The target is a DUF732 domain-containing protein from Mycobacterium, possibly a single domain of it: MFRTLTLTSGLAVAGVCLAAPASPDHAGYLARLDRNHVSYVSQPDAVHWGASACDELRNGADVPAVVSTLKNNGGFTTRDAGAIIGAATSELCPDQHQTAMQWAYGQTAS

The starting design is a minibinder of 63 residues: SEEIRQKIANEQIPILAMKIAQVNKEIKKEKKKGPGNKEARKIIKILRAIKKNYKRKIAFLRQ

Computed backbone of the complex, before any changes:
Amino acid sequence: MFRTLTLTSGLAVAGVCLAAPASPDHAGYLARLDRNHVSYVSQPDAVHWGASACDELRNGADVPAVVSTLKNNGGFTTRDAGAIIGAATSELCPDQHQTAMQWAYGQTAS
Amino acid sequence: SEEIRQKIANEQIPILAMKIAQVNKEIKKEKKKGPGNKEARKIIKILRAIKKNYKRKIAFLRQ
């Protein structure tokens, strides 16, 4: 009577259902948010706001404008908006990483 | 390791930059109180020290 091995497969199915079809980029992005204690209502909502930040940057918005969107429409604090922009430009839109970092370094000039 | 250092820098520098931007807004608000306001000048001095500390942290992470 082989029975105990089938119980472990049920747990694996539950985990897969929660994660699919998340890309590795989404998982890395969410891990960075969690590591930095960002408060968000759900993982899909956090991914939405990261993707929104990427789209704004690609359309030529500066970092302060993206921060305003995250605060006013997403309900994030300024600190958490910074963490979202950092995580999104590292994991979701690396083409915007230099833009975000150049803005960040520019803050040290004053 | 270098990979861990780069992850910390990528995560922390945007956060620290936001804190600097917030300090600059507070300094601007205090300056609007006028150059004769003694309490505003004391607050500005404190805010500048806090900003200097954030700048040092960014410089360290960029190494």

The site on the target is almost entirely helical. Its nonpolar surface includes V67, M101 and W103, along with the small residues G82, A83, G86 and A104. Polar groups come from R32, R35 and N36, from T78 and R79, and from the end of the target chain at Q107, T108 and S110.

The binder meets this site mainly through its first helix, between positions 10 and 24, while its second helix reaches the target's Y105, T108 and S110. All structures here are computed rather than measured, as is each verdict on whether a change strengthens binding, weakens it or leaves it alone. Each mutant is made from the best design so far, called the baseline, and compared with it. Position numbers always refer to the binder.

## K to L at position 19

Changing K to L at position 19 is predicted to improve binding. The lysine has no steady contact with the target, whereas the leucine rests against the target's R79. The gain may come from this new packing, from removing a positive charge near a positively charged arginine, or from both. The mutant becomes the baseline.

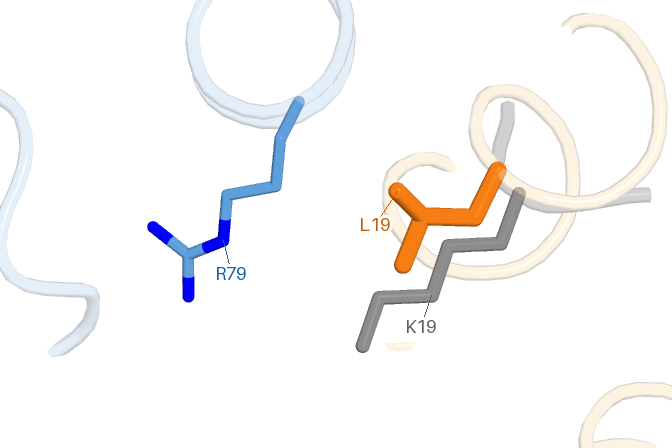
K to L at position 19 is shown beside the target's R79, with the old side chain in gray, the new one in orange and the target in blue. Dashes in these pictures mark polar contacts in a single prediction; some don't hold up in repeat predictions, and the text doesn't count them.

## I to S at position 20

With I to S at position 20, the modelled interaction gets much weaker. The isoleucine lies against the target's Q107, but the serine mutant cannot be placed reliably on the target. Serine is short and polar, so it probably fails to cover the surface that isoleucine does. The baseline keeps I20.

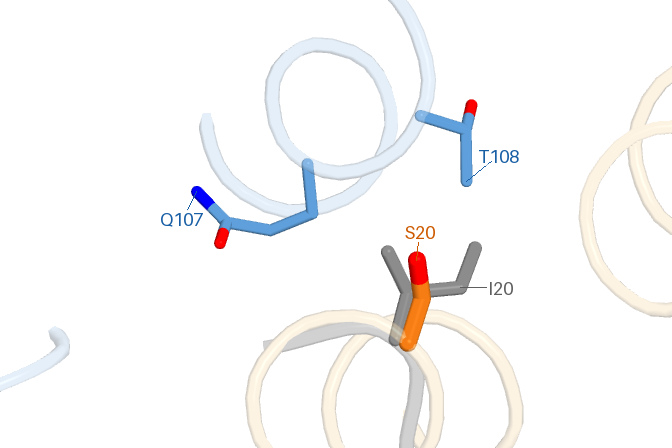
I to S at position 20 appears with the target's Q107 and T108.

## Q to I at position 22

The change from Q to I at position 22 is computed to be highly unfavorable. Glutamine touches the target's T78, and with isoleucine no dependable binding arrangement emerges. The site may need glutamine's reach or its polar tip, though there are no new contacts to confirm this. Q22 stays in the binder.

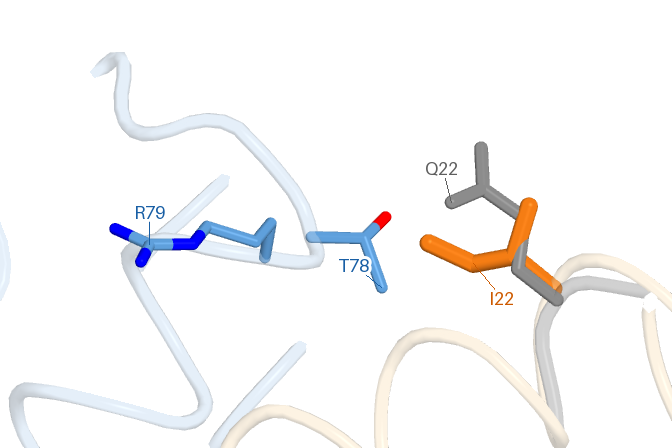
Q to I at position 22 is overlaid on the baseline's pose, near the target's T78 and R79.

## I to Q at position 20

Going from I to Q at position 20 is predicted to impair binding severely. In place of isoleucine's contact with the target's Q107, there is only an uncertain fit. Glutamine is longer than serine and also fares badly, which suggests that this position depends on a nonpolar side chain more than on length. The change is dropped.

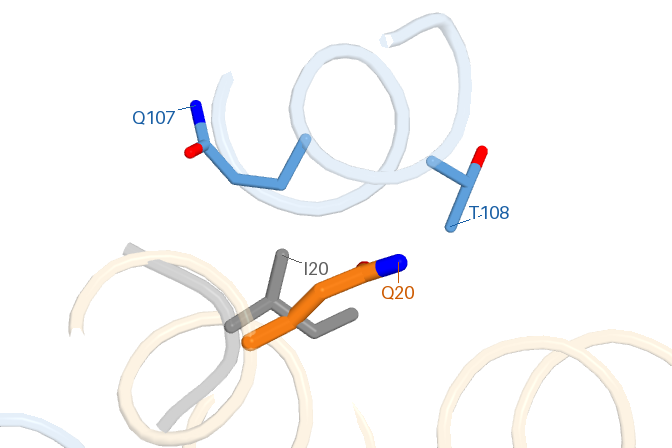
The target's Q107 and T108 are drawn beside I to Q at position 20.

## A to M at position 17

A to M at position 17 makes the modelled interaction far weaker. The alanine nestles among the target's W103, A104 and Q107, and the methionine mutant has no well-defined placement. A methyl group with such close neighbors probably fills the available space already. The baseline is unchanged.

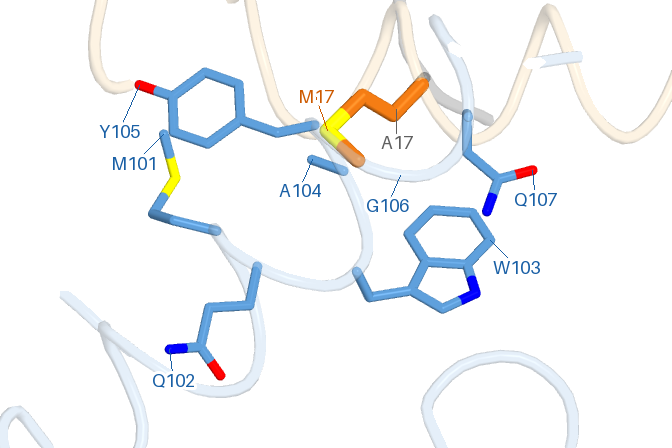
A to M at position 17 is superimposed on the baseline's pose, among target residues including W103, A104 and Q107.

## A to E at position 21

Predicted binding suffers greatly from A to E at position 21. Alanine sits against the target's W103, while the glutamate mutant finds no convincing position on the target. A likely reason is that glutamate brings both bulk and charge up to the tryptophan, and shielding a charge from water is costly. The binder retains A21.

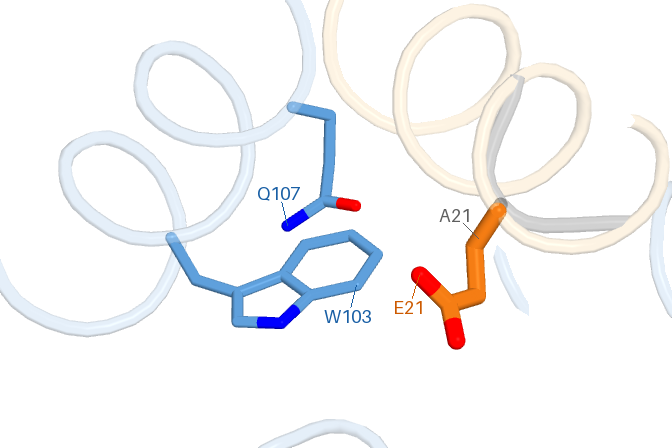
A to E at position 21 is laid over the baseline's pose, with the target's W103 and Q107.

## I to N at position 15

The mutant with I to N at position 15 is computed to be strongly unfavorable. Isoleucine spans the target's N36, R79 and A83, and with asparagine the complex is no longer predicted with confidence. The two side chains are broadly similar in size, so the loss of nonpolar surface is a plausible cause. The change is not kept.

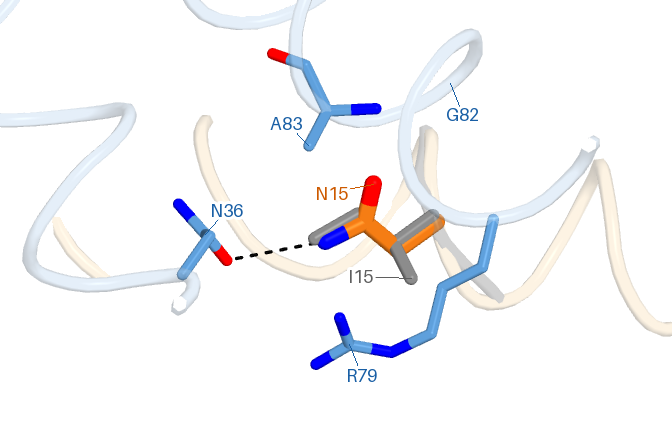
I to N at position 15 is seen with the target's N36, R79, G82 and A83.

## M to V at position 18

After M to V at position 18, the modelled interaction gets much stronger. Valine touches the same target residues as methionine: V67, T78, G82 and W103. Elsewhere, the binder's E11 loses its salt bridge to the target's R32, so the contacts alone do not explain the gain. Perhaps the compact valine fits with less crowding and gives up less flexibility on binding. The new baseline carries V18 and L19.

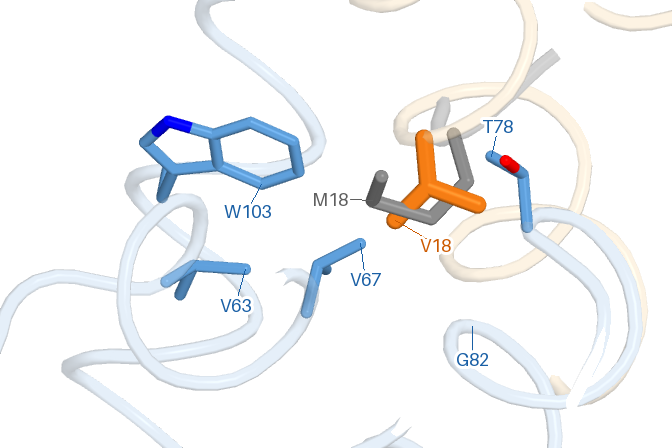
M to V at position 18 is shown among the target's V63, V67, T78, G82 and W103.

## A to M at position 17, alongside V18

On this baseline, A to M at position 17 is again predicted to impair binding greatly. Methionine keeps alanine's contact with the target's A104 but trades W103 and Q107 for Y105 and T108. The binder's I13 loses the target's M101 and Y105, and its P14 loses the target's G86, while its L19 and I20 pick up the target's T78 and T108, respectively. The larger side chain seems to push the helix out of place, and the new contacts evidently do not compensate. Alanine stays.

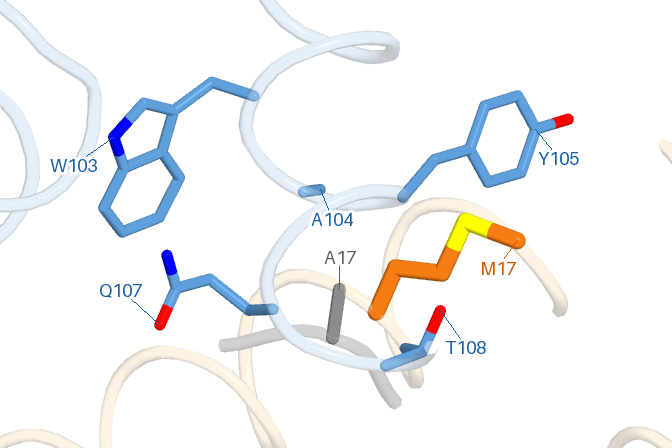
A to M at position 17 appears with the target's W103, A104, Y105, Q107 and T108.

## I to V at position 15

Changing I to V at position 15 is computed to be very unfavorable. Valine still meets the target's R79 and A83 but no longer reaches N36. It is shorter by only one carbon, so this result and the asparagine mutant together suggest that both length and nonpolar character matter here. The baseline keeps I15.

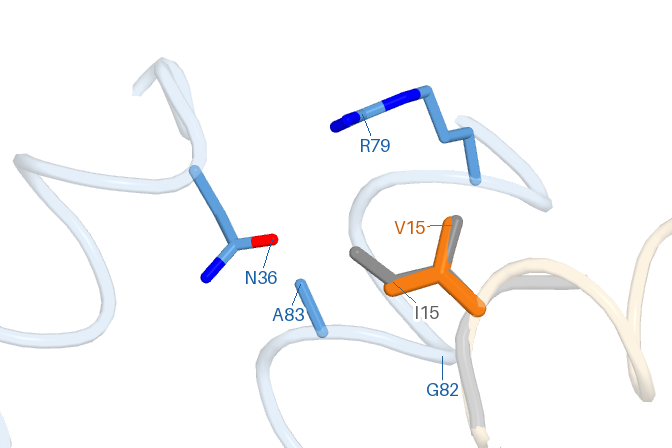
The target's N36, R79, G82 and A83 are drawn around I to V at position 15.

## N to A at position 10

N to A at position 10 leaves predicted binding about the same. In the baseline, asparagine only grazes the target's R32, and alanine makes similarly faint contact with the target's G86, S90, H97 and M101. Neither side chain appears to contribute much in this setting, and the binder's N10 remains.

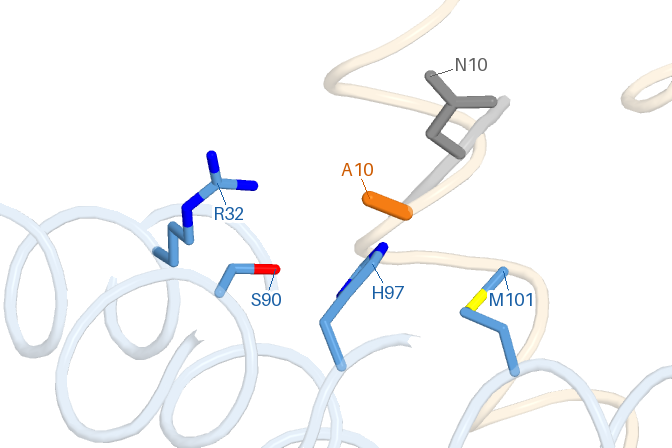
N to A at position 10 is shown near the target's R32, S90, H97 and M101.

## L to Q at position 19

The modelled interaction holds roughly steady with L to Q at position 19. Glutamine leans on the target's R79 just as leucine does. Since a polar side chain serves about as well, the earlier gain over lysine probably reflects having an uncharged partner for the arginine more than hydrophobicity itself. The baseline retains L19.

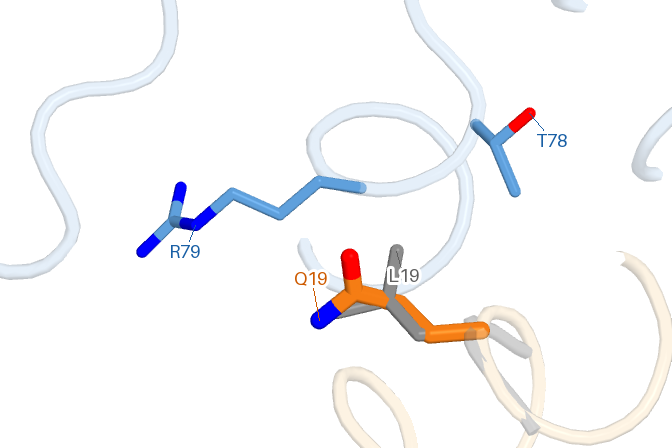
L to Q at position 19 is seen beside the target's T78 and R79.

## A to N at position 17

With A to N at position 17, predicted binding falls sharply. Alanine's fit among the target's W103, A104 and Q107 gives way to a complex with no reliable geometry. Asparagine is smaller than methionine, yet probably still too large, and its amide would be hard to bury. The mutant is set aside.

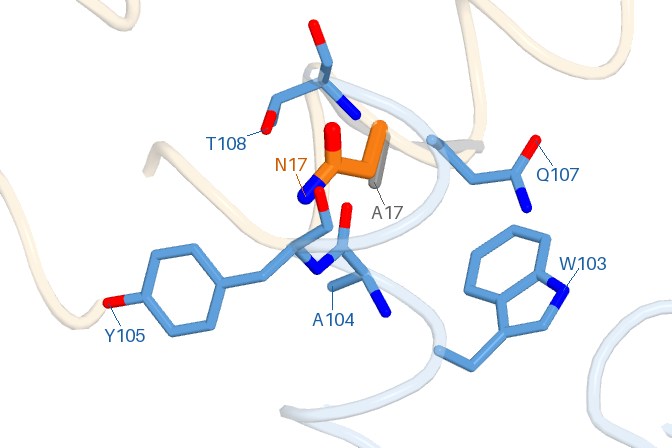
A to N at position 17 is overlaid on the baseline's pose, with the target's W103, A104, Y105, Q107 and T108.

## A to P at position 17

A to P at position 17 is computed to be highly unfavorable. Where alanine settles against the target's W103, A104 and Q107, proline leaves the binder's placement in doubt. Besides adding bulk, proline lacks the backbone NH needed for a helical hydrogen bond, so it may distort the helix at a tight spot. The binder keeps A17.

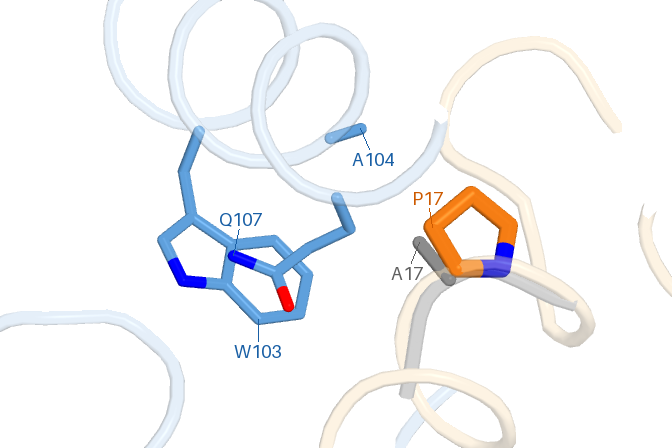
A to P at position 17 appears with the target's W103, A104 and Q107.

## V to F at position 18

The modelled interaction gets far weaker with V to F at position 18. On the target, phenylalanine keeps valine's contacts with V67, G82 and W103, loses T78, and adds V63, I85 and A104. Touching more of the target does not guarantee a better fit. As valine also outperforms methionine, bulk here probably keeps the helix from seating well. Valine is retained.

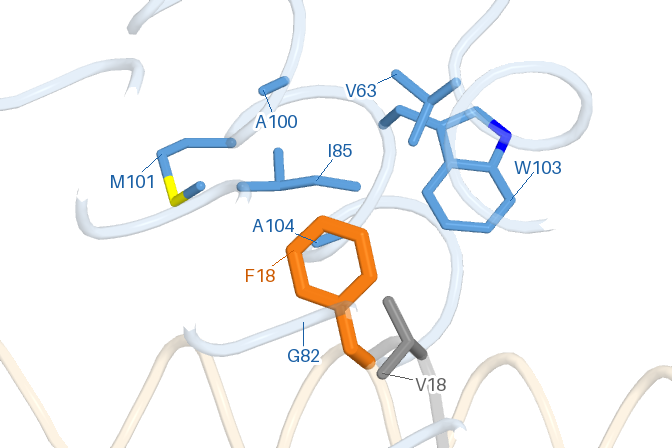
V to F at position 18 is shown among target residues including V63, G82, I85, W103 and A104.

## P to I at position 14

P to I at position 14 is predicted to improve binding. Isoleucine preserves proline's contacts with the target's G86 and M101 and extends to I85. The binder's N10 now lies against the target's H97 and M101, and its E11 regains the salt bridge to the target's R32. Added nonpolar packing and a more regular helix may both help.

The binder's I15 also loses touch with the target's N36, so that same loss is unlikely to explain the result for valine at position 15 by itself. This mutant becomes the baseline.

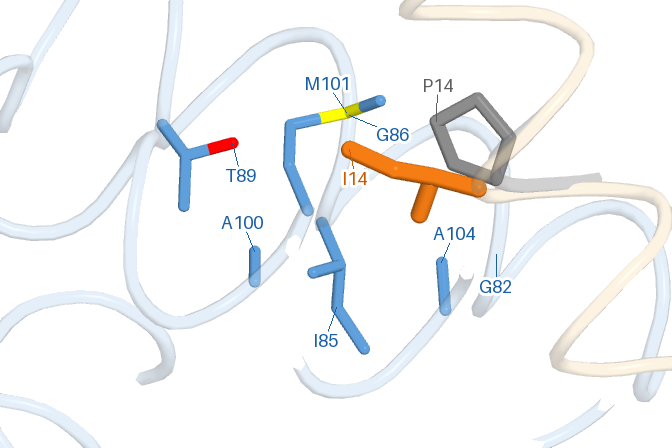
P to I at position 14 is drawn with target residues including I85, G86, T89 and M101.

## K to E at position 55

Changing K to E at position 55 is computed to be roughly neutral. This lysine, in the second helix, rests on the target's T108 and hydrogen bonds to its backbone, whereas glutamate only brushes the target's Q107 and T108. Hydrogen bonds from the binder's N24 and K51 to the target's S110 also disappear. These bonds at the end of the target chain seem to add little, perhaps because water readily replaces them. The baseline keeps K55.

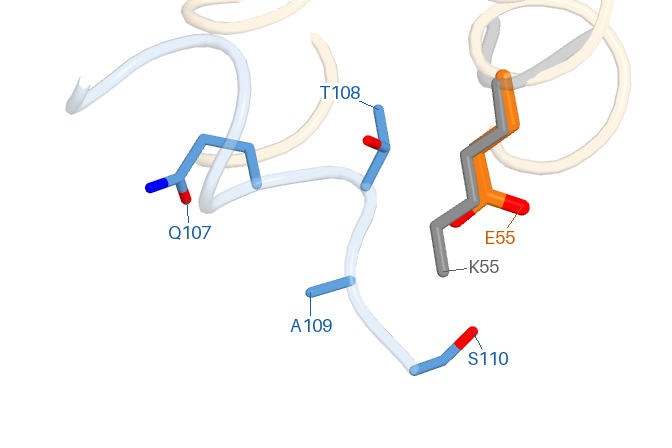
K to E at position 55 is seen with the target's Q107, T108, A109 and S110.

The best design overall combines K to L at position 19, M to V at position 18 and P to I at position 14. Its interface is modelled with confidence, and it is predicted to bind far better than the starting design. Its sequence is: SEEIRQKIANEQIIILAVLIAQVNKEIKKEKKKGPGNKEARKIIKILRAIKKNYKRKIAFLRQ

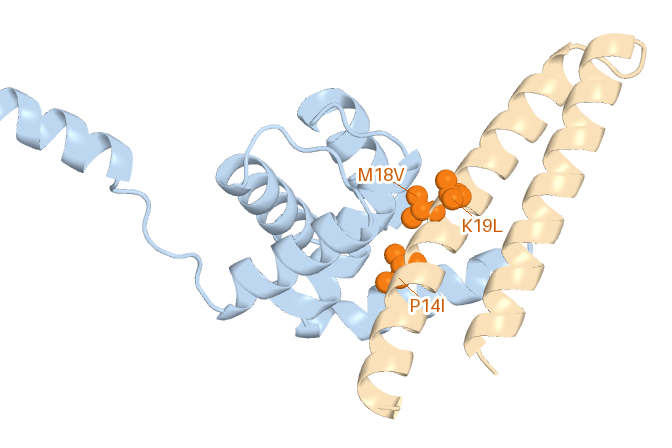
The whole final complex is shown with the target in pale blue, the binder in pale orange and the side chains that differ from the start as orange spheres.

Against this target, the predictions favor a first helix with a closely fitted, mostly nonpolar face. Isoleucine suits position 14 against the target's I85, G86 and M101, position 15 against its R79, G82 and A83, and position 20 against its Q107. Around the target's W103, compact side chains do best, with alanine at positions 17 and 21 and valine at 18. Position 19 favors an uncharged residue, leucine or glutamine, beside the target's R79, and position 22 favors glutamine over isoleucine. The binder's E11 and Q12 supply polar contacts around the target's R32, R35 and N36, though no mutant changes either, while positions 10 and 55 tolerate the changes tried.

The predictions argue against larger side chains or proline at position 17, bulk at 18, lysine at 19 and glutamate at 21. They also disfavor polar replacements at 15 and 20, and even a modest shortening at 15.